The target is a cAMP-binding domain from Myroides, of the kind found in CRP and in the regulatory subunits of cAMP-dependent protein kinases.

Target sequence: MINKELLMKYGAELVCYEKDDFVFEEGMPAEFFYQIVSGQIKLNTFEKDDKEFIYSIRTRRQSFGEPTLFLGVDYLCNAIAMEKSFLYVLPSEAFFLMLKENHHISLKVHKSVSHRLYFKGIMLPDITTQDSERRVMTLLNYLKANWASEANETKLFTVDLTRQQIGDMTGLRVETVIRTIKKLKSDNKLRIIKGKIVL

The binder is a 120-residue nanobody, numbered sequentially along its chain rather than by an antibody scheme.

Starting design: QVQLQESGGGLVQAGGSLRLSCAASGSLFRILYMGWYRQAPGKQRELLASINSKGLIVYADSVKDRFTISRDNAKNTVYLQINSLKPEDTAVYYCNSYALTSKGKILSYWGQGTQVTVSS

The two are predicted to dock like this:
């Protein structure tokens, strides 16, 4: 999202995280902006009974941590490396100085945050309708749209999530996700190739 | 744990200068940033200057022409030269360090602060 030369100009550090490392924990003071060079970062919370809820899975060129910096509140979620990952890390004050001095970057960050808000807005009615096909398709279409805007590719999109992870992100039990995906496949709304969902 | 010790504060007349020092000690995996902040009564803490592990320096606009951060890596010490002081520079000045632990988390460490008071 933000060009590496600009991040380095404002003092970003390159940091390596191993699989399962916590980049930050829910409730910690929000002090850093992060952008992914490589790897995958899961943004989650653990509910009662240690049930996981996944807000998002972020990958290369995507950022995280910035909304809580704007609000001046603690991090709302855990950020966990799903594999060995390399991140640019930038202190909050340097991040805001970068935005102040680079208006076009401030607009990019604003657009990114607005896009996340828009997705939450379209997902909210789906949660209340108990329509599992709609919940699953809303998530899948959001992931494809986010992938296309970042990768600028015209190929078929392969969803790199397990059925359990889809359940954790849609609030559906995994058994419901499995039935829902079978139904969507039979309706030609998605394909399954080598066990993975393809759009 | 990192321990930070500030020194060099005090009372100074407007137009004067001070040199603040912050020595870091302890056992940590890697220090990523060291910097200076200040907090006046009733105000939020503000960044003044920081220096990252590669020596890149960032200054707040409000102090850019008057303050200079420098570092002695052999002593794990950062300095803040504060010149042309004004009464509005009166504040507690804090040293800060961000350090990476062996488990990948970045932890923040703060000194106790040193008072700078600028009289007219």

The site centers on target strands bearing E13, V15, Y17, F32 and V89, with P91 alongside. The Y10–G11 turn and the helix carrying E93 lie to one side, and the stretch from D21 to M28 to the other. All structures and effects described here come from computation, and none has been tested by experiment. Each variant is built on the best design so far and compared with it.

The first variant combines N52T and Y59I in CDR2 and ranks far worse. Binder N52 hydrogen-bonds to the backbone of target G11 and rests against E13, while binder Y59 only grazes target L97. The variant cannot be placed reliably on the target. Threonine may be too short to replace the asparagine's bond, but the two changes are not separated.

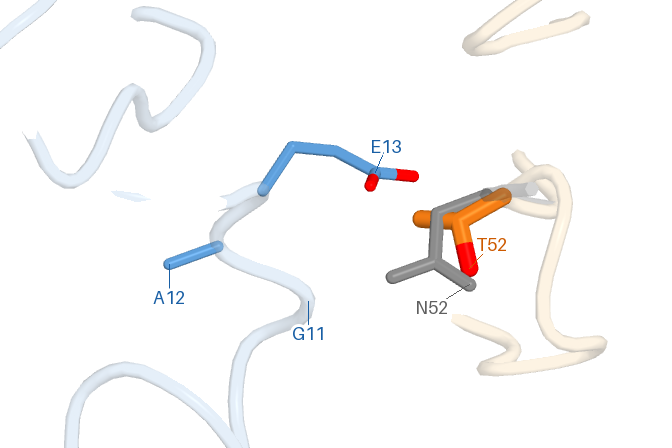
N52T laid onto the earlier design's pose near target G11, A12 and E13, with the old side chain gray, the new one orange and target residues blue. Here and below, any dashes link polar atoms that lie close in one sampled model; the text counts only contacts that most of the models share.

Y33E with Y98R is predicted to be strongly deleterious. Binder Y33, in CDR1, lies against target G11, E13 and P91 and hydrogen-bonds to the backbone of G11, E13 and V89. Binder Y98, in CDR3, covers target E31, F32 and P91. No dependable binding mode emerges, plausibly because charged groups replace both rings on a partly nonpolar surface.

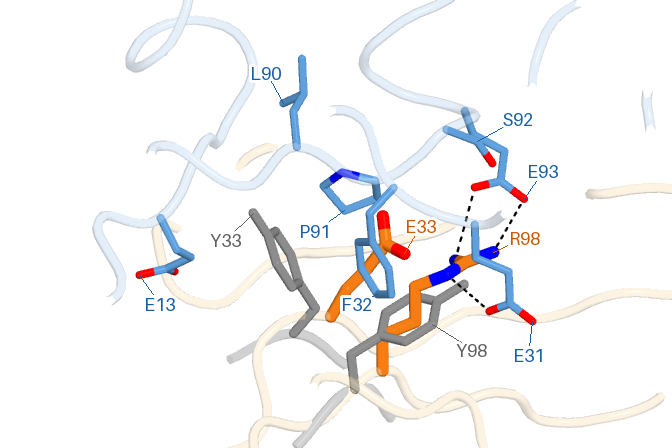
Y33E and Y98R with target E13, E31, F32 and P91 among the residues drawn.

With Y33M and K105R, predicted binding is much weaker. M33 keeps only the contact with target P91, and binder N52 loses its bond to G11. In CDR3, R105 preserves the lysine's salt bridge to target E25 and also reaches M28. The losses cluster around position 33, suggesting that a flexible chain substitutes poorly for the ring.

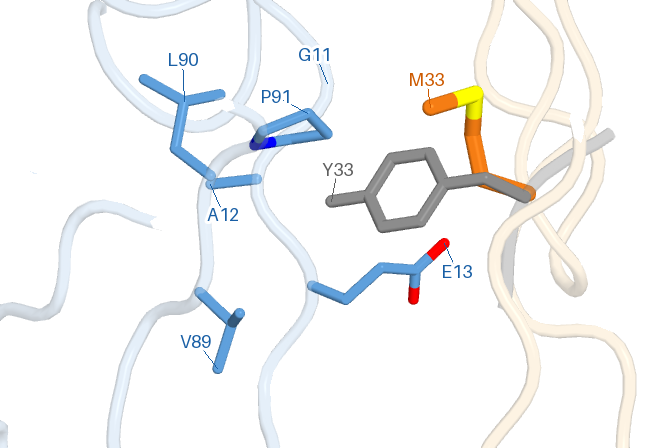
Y33M beside target G11, E13, V89 and P91.

G104L alone ranks far worse. The backbone of binder G104, in CDR3, hydrogen-bonds to target Y17, and with leucine the complex has no well-defined arrangement. The loop may need a conformation, or a closeness to the target, that only glycine allows.

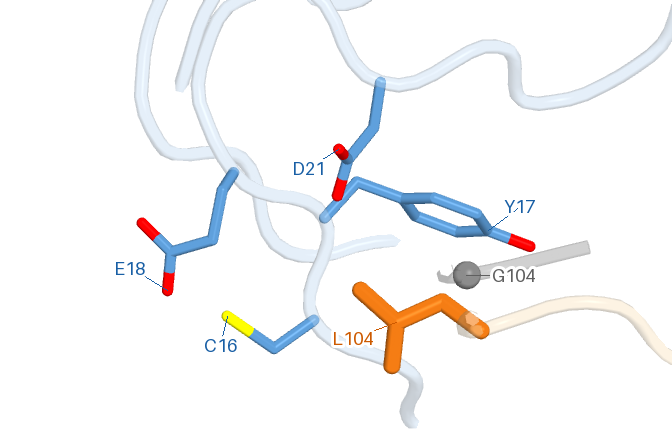
G104L near target C16, Y17, E18 and D21.

Pairing L56T with G104D also gives much weaker predicted binding. Position 56, in CDR2, stays marginal, brushing target M8 and K9 instead of M8 and G11. D104 loses the bond to Y17 and brings a negative charge close to target D21, a likely source of repulsion. Binder L47 gains contact with target A94, but binder Y33 loses its contact with E13 and its bonds to the G11 and E13 backbone.

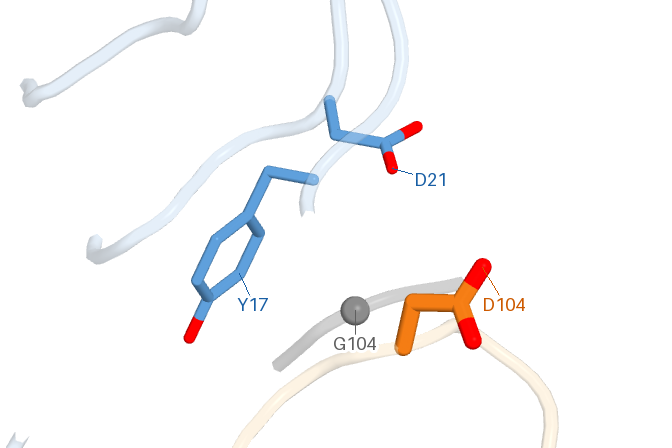
G104D with target Y17 and D21.

The combination of Y33G, L100V and K105R is predicted to be highly deleterious. It removes the side chain at 33, shortens the CDR3 leucine that meets target V15 and alters the partner of target E25. The resulting pose is uncertain. Loss of the ring is a plausible cause, though it is not isolated.

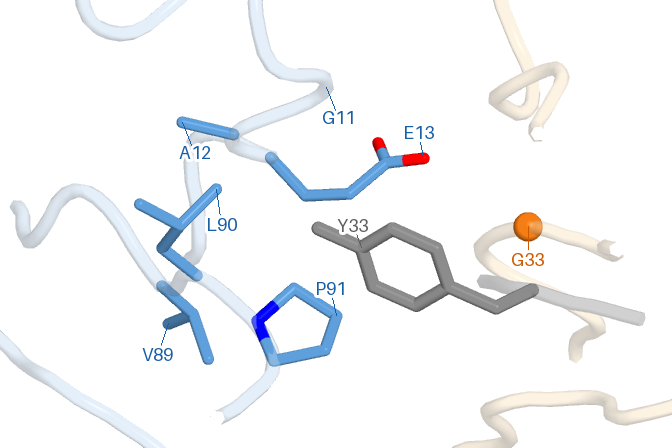
Y33G near target G11, E13, V89 and P91.

A variant carrying N52D, Y98L and I106M ranks far below the best design so far. Aspartate cannot donate a hydrogen bond as asparagine does, and it would sit beside acidic target E13. The other changes reshape the binder's cover over target F32, which Y98 shares with I106, a CDR3 residue that also touches V89. Without a reliable model of the complex, any of these could be responsible.

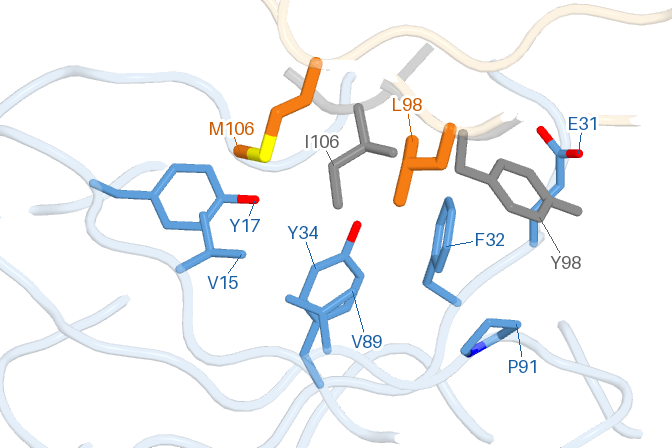
I106M and Y98L laid onto the earlier design's pose, with target E31, F32, V89 and P91 among the residues drawn.

R30Y together with I106Y makes predicted binding far weaker. Binder R30, in CDR1, hydrogen-bonds to the backbone of target L14, and tyrosine may not reproduce that bond. A ring at 106 may also be too bulky for the space by target F32 and V89. Both readings are tentative, since the variant finds no clear placement.

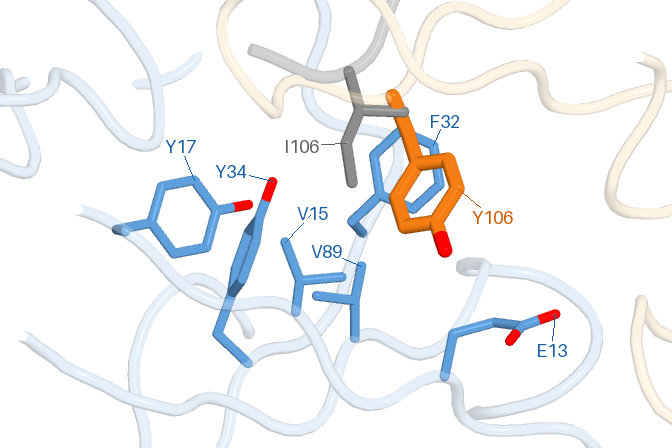
I106Y facing target V15, Y17, F32 and V89.

L32H with K103T ranks much worse. Binder L32, in CDR1, leans on target E13, whereas K103, in CDR3, has only glancing contact with target D21. No trustworthy pose is obtained, and these modest starting contacts do not explain so large a loss.

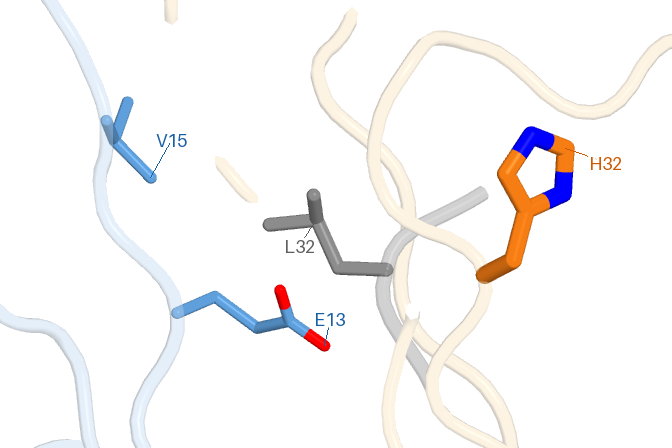
L32H next to target E13 and V15.

Y33R, S53Y and S108F are jointly predicted to be very deleterious. Binder S53, in CDR2, hydrogen-bonds to target E13 through both backbone and side chain, and S108, in CDR3, bonds to target E31. Large rings in place of these serines could crowd the glutamates, while position 33 loses its own ring. The binding mode is left unresolved.

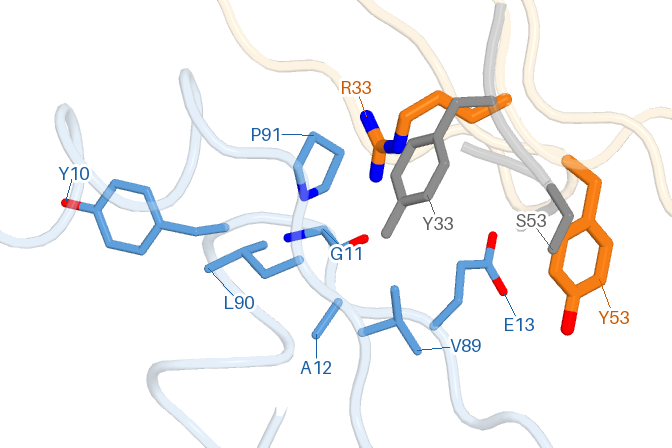
Y33R and S53Y laid onto the earlier design's pose near target G11, E13, V89 and P91.

Predicted binding falls sharply with S53I and Y98Q, and again the nanobody has no settled position. Isoleucine lacks the hydroxyl that serine offers target E13, and glutamine lacks the flat face that tyrosine lays over target F32 and P91. Either loss could account for the result.

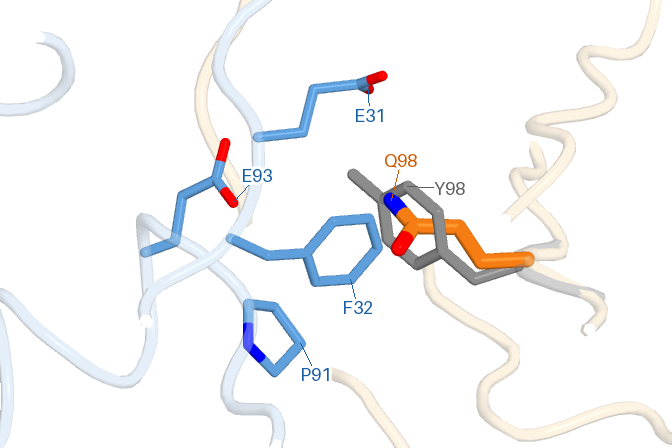
Y98Q laid onto the earlier design's pose beside target E31, F32, P91 and E93.

The single change I106Q ranks far worse. The isoleucine sits against target F32 and V89, and glutamine yields no credible complex. A polar amide is probably a poor match for this hydrophobic patch.

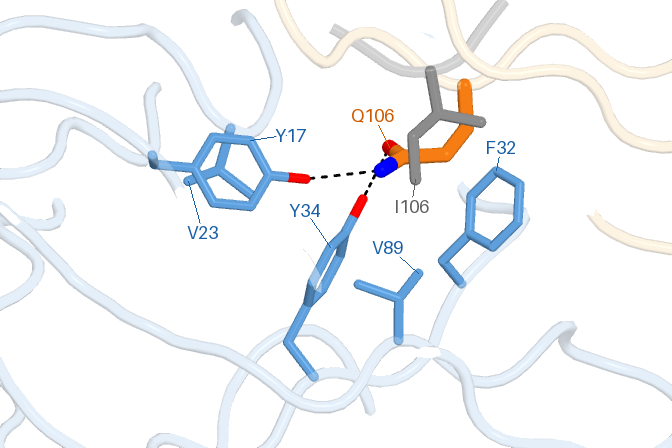
I106Q among target Y17, V23, F32, Y34 and V89.

For Y33V, V58W and G104W together, predicted binding is far weaker. The variant shrinks residue 33, enlarges the CDR2 valine that touches target Y10 and adds a bulky side chain at the glycine that bonds to target Y17. Its placement is uncertain, but the outcome agrees with the earlier losses at 33 and 104.

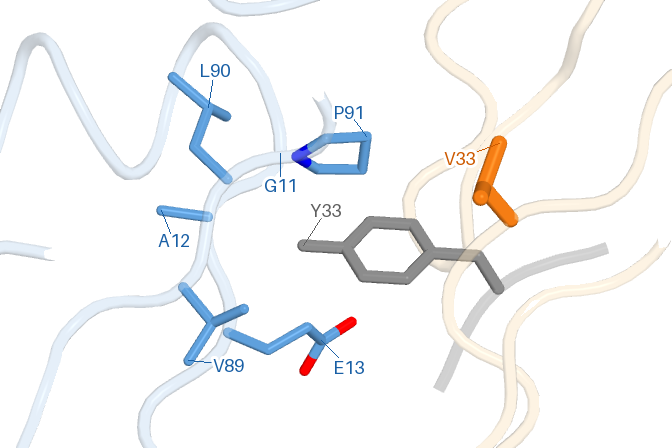
Y33V near target G11, E13, V89 and P91.

Y33F with Y98F ranks better and becomes the best design so far. F33 gives up the tyrosine's hydrogen bonds to the target backbone but lies against E13 and P91 and now reaches target F32. F98 stays on target E31 and F32 while losing P91. The rings therefore seem to matter more than their hydroxyls, which may be costly to bury here. The gain belongs to the pair, and both changes are carried forward.

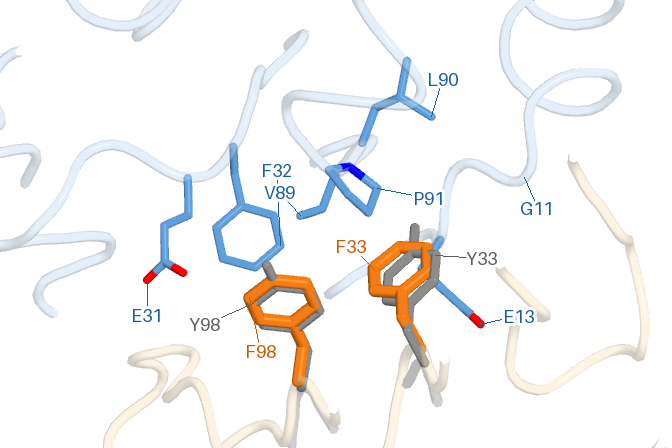
Y33F and Y98F with target E13, E31, F32, V89 and P91 among the residues drawn.

L56V is predicted to be beneficial and is also kept. In the design now being modified, binder L56 rests against target G11, and valine does the same. The contacts do not explain the improvement, although a compact, branched side chain may suit the CDR2 backbone.

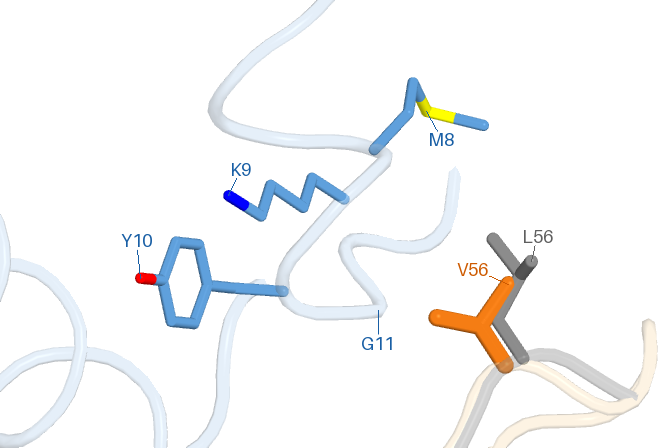
L56V beside target M8, K9, Y10 and G11.

Combining L32A and I106V ranks far worse. A32 still touches target E13, but V106 holds only target F32 and no longer reaches V89. Binder F33 also loses target F32, and binder K105 lies less closely against E25. Trimming both side chains appears to loosen the surrounding interface, though their separate effects are unknown.

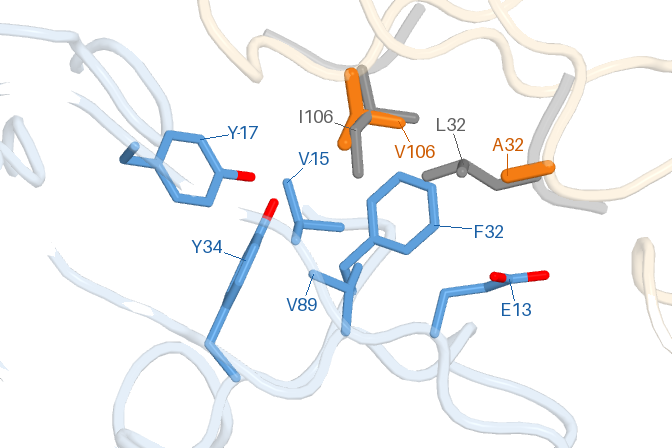
I106V and L32A with target E13, V15, F32 and V89 among the residues drawn.

With L28I, I57P and K105L, predicted binding is stronger, and all three changes are retained. Binder positions 28, in CDR1, and 57, in CDR2, make no persistent target contact before or after. L105 trades the salt bridge to target E25 for nonpolar contact with F22, F24, E25 and M28. Binder L32 gains target V15, while I106 loses V89. Covering this hydrophobic patch may be worth more than an exposed ion pair, but the other two changes could contribute through loop shape.

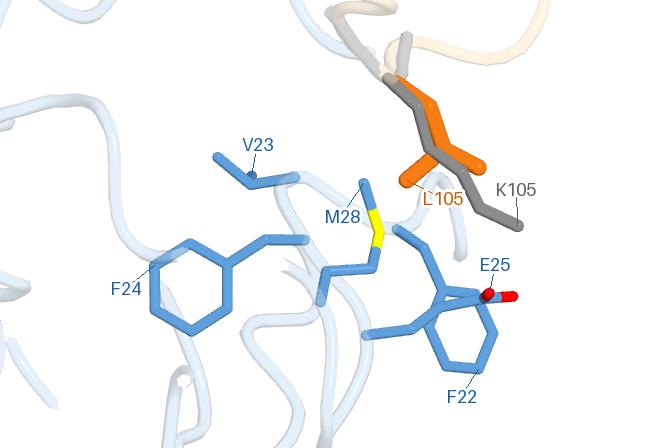
K105L with target F22, V23, F24, E25 and M28.

F33L with S108N ranks worse. Binder F33 by now spans target E13, F32, V89 and P91, of which leucine keeps only P91. N108 loses the serine's faint contact with target E31. CDR2 gains contacts with target Y10 and G11, but binder L32 loses E13 and V15, and binder N52 loses E13. The pattern suggests that the ring at 33 helps seat its neighbors on this strand.

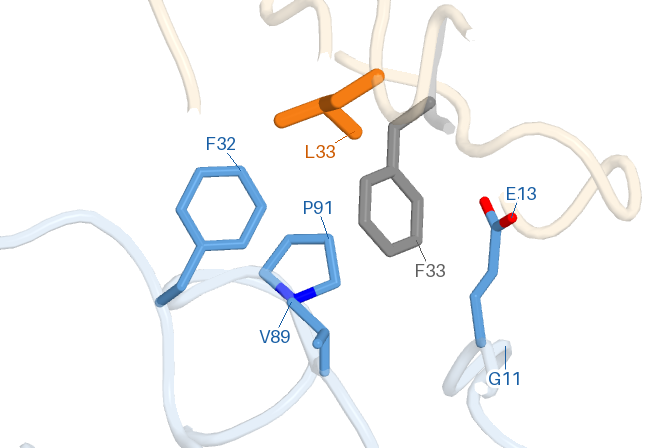
F33L near target G11, E13, F32, V89 and P91.

The best design overall carries L28I, Y33F, L56V, I57P, Y98F and K105L. It ranks far better than the starting design, and its interface is predicted with confidence.

Final design: QVQLQESGGGLVQAGGSLRLSCAASGSIFRILFMGWYRQAPGKQRELLASINSKGVPVYADSVKDRFTISRDNAKNTVYLQINSLKPEDTAVYYCNSFALTSKGLILSYWGQGTQVTVSS

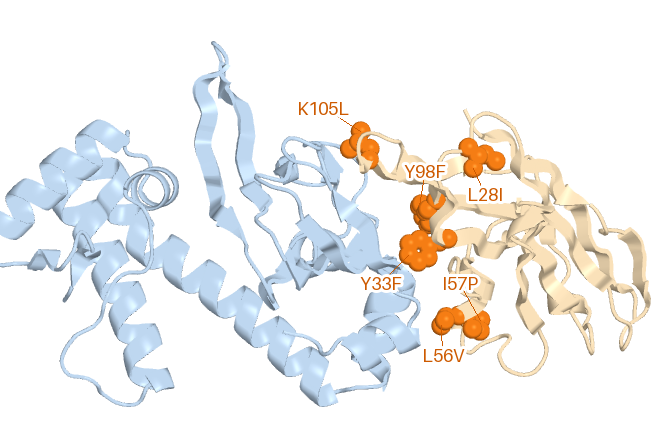
The whole final complex, with the target pale blue, the binder pale orange and side chains that differ from the start as orange spheres.

For this target, the predictions favor a hydrophobic center made of phenylalanines at binder positions 33 and 98 and isoleucine at 106, all meeting target F32, with F33 extending to V89 and P91. Around it, the best design places leucines at 32 and 100 against target V15, leucine at 105 over F22, F24 and M28, and valines at 56 and 58 against G11 and Y10.

The favored polar contacts lie at the edges. Binder R30 forms a salt bridge with target E13 and bonds to the L14 backbone, N52 bonds to the G11 backbone, and S53 bonds to E13. In the framework, Y37 and L47 meet target E93, and D61 pairs with K100 despite the nearby E101. Glycine remains preferred at 104, although its bond to Y17 is not evident in the final model.

The predictions most directly disfavor a polar residue at 106 and an added side chain at 104, where each was tested as a single change. Evidence from combined changes also argues against non-aromatic residues at 33 or 98, replacing N52 or S53, shortening 32 and 106 together, and placing acidic groups near target E13 or D21.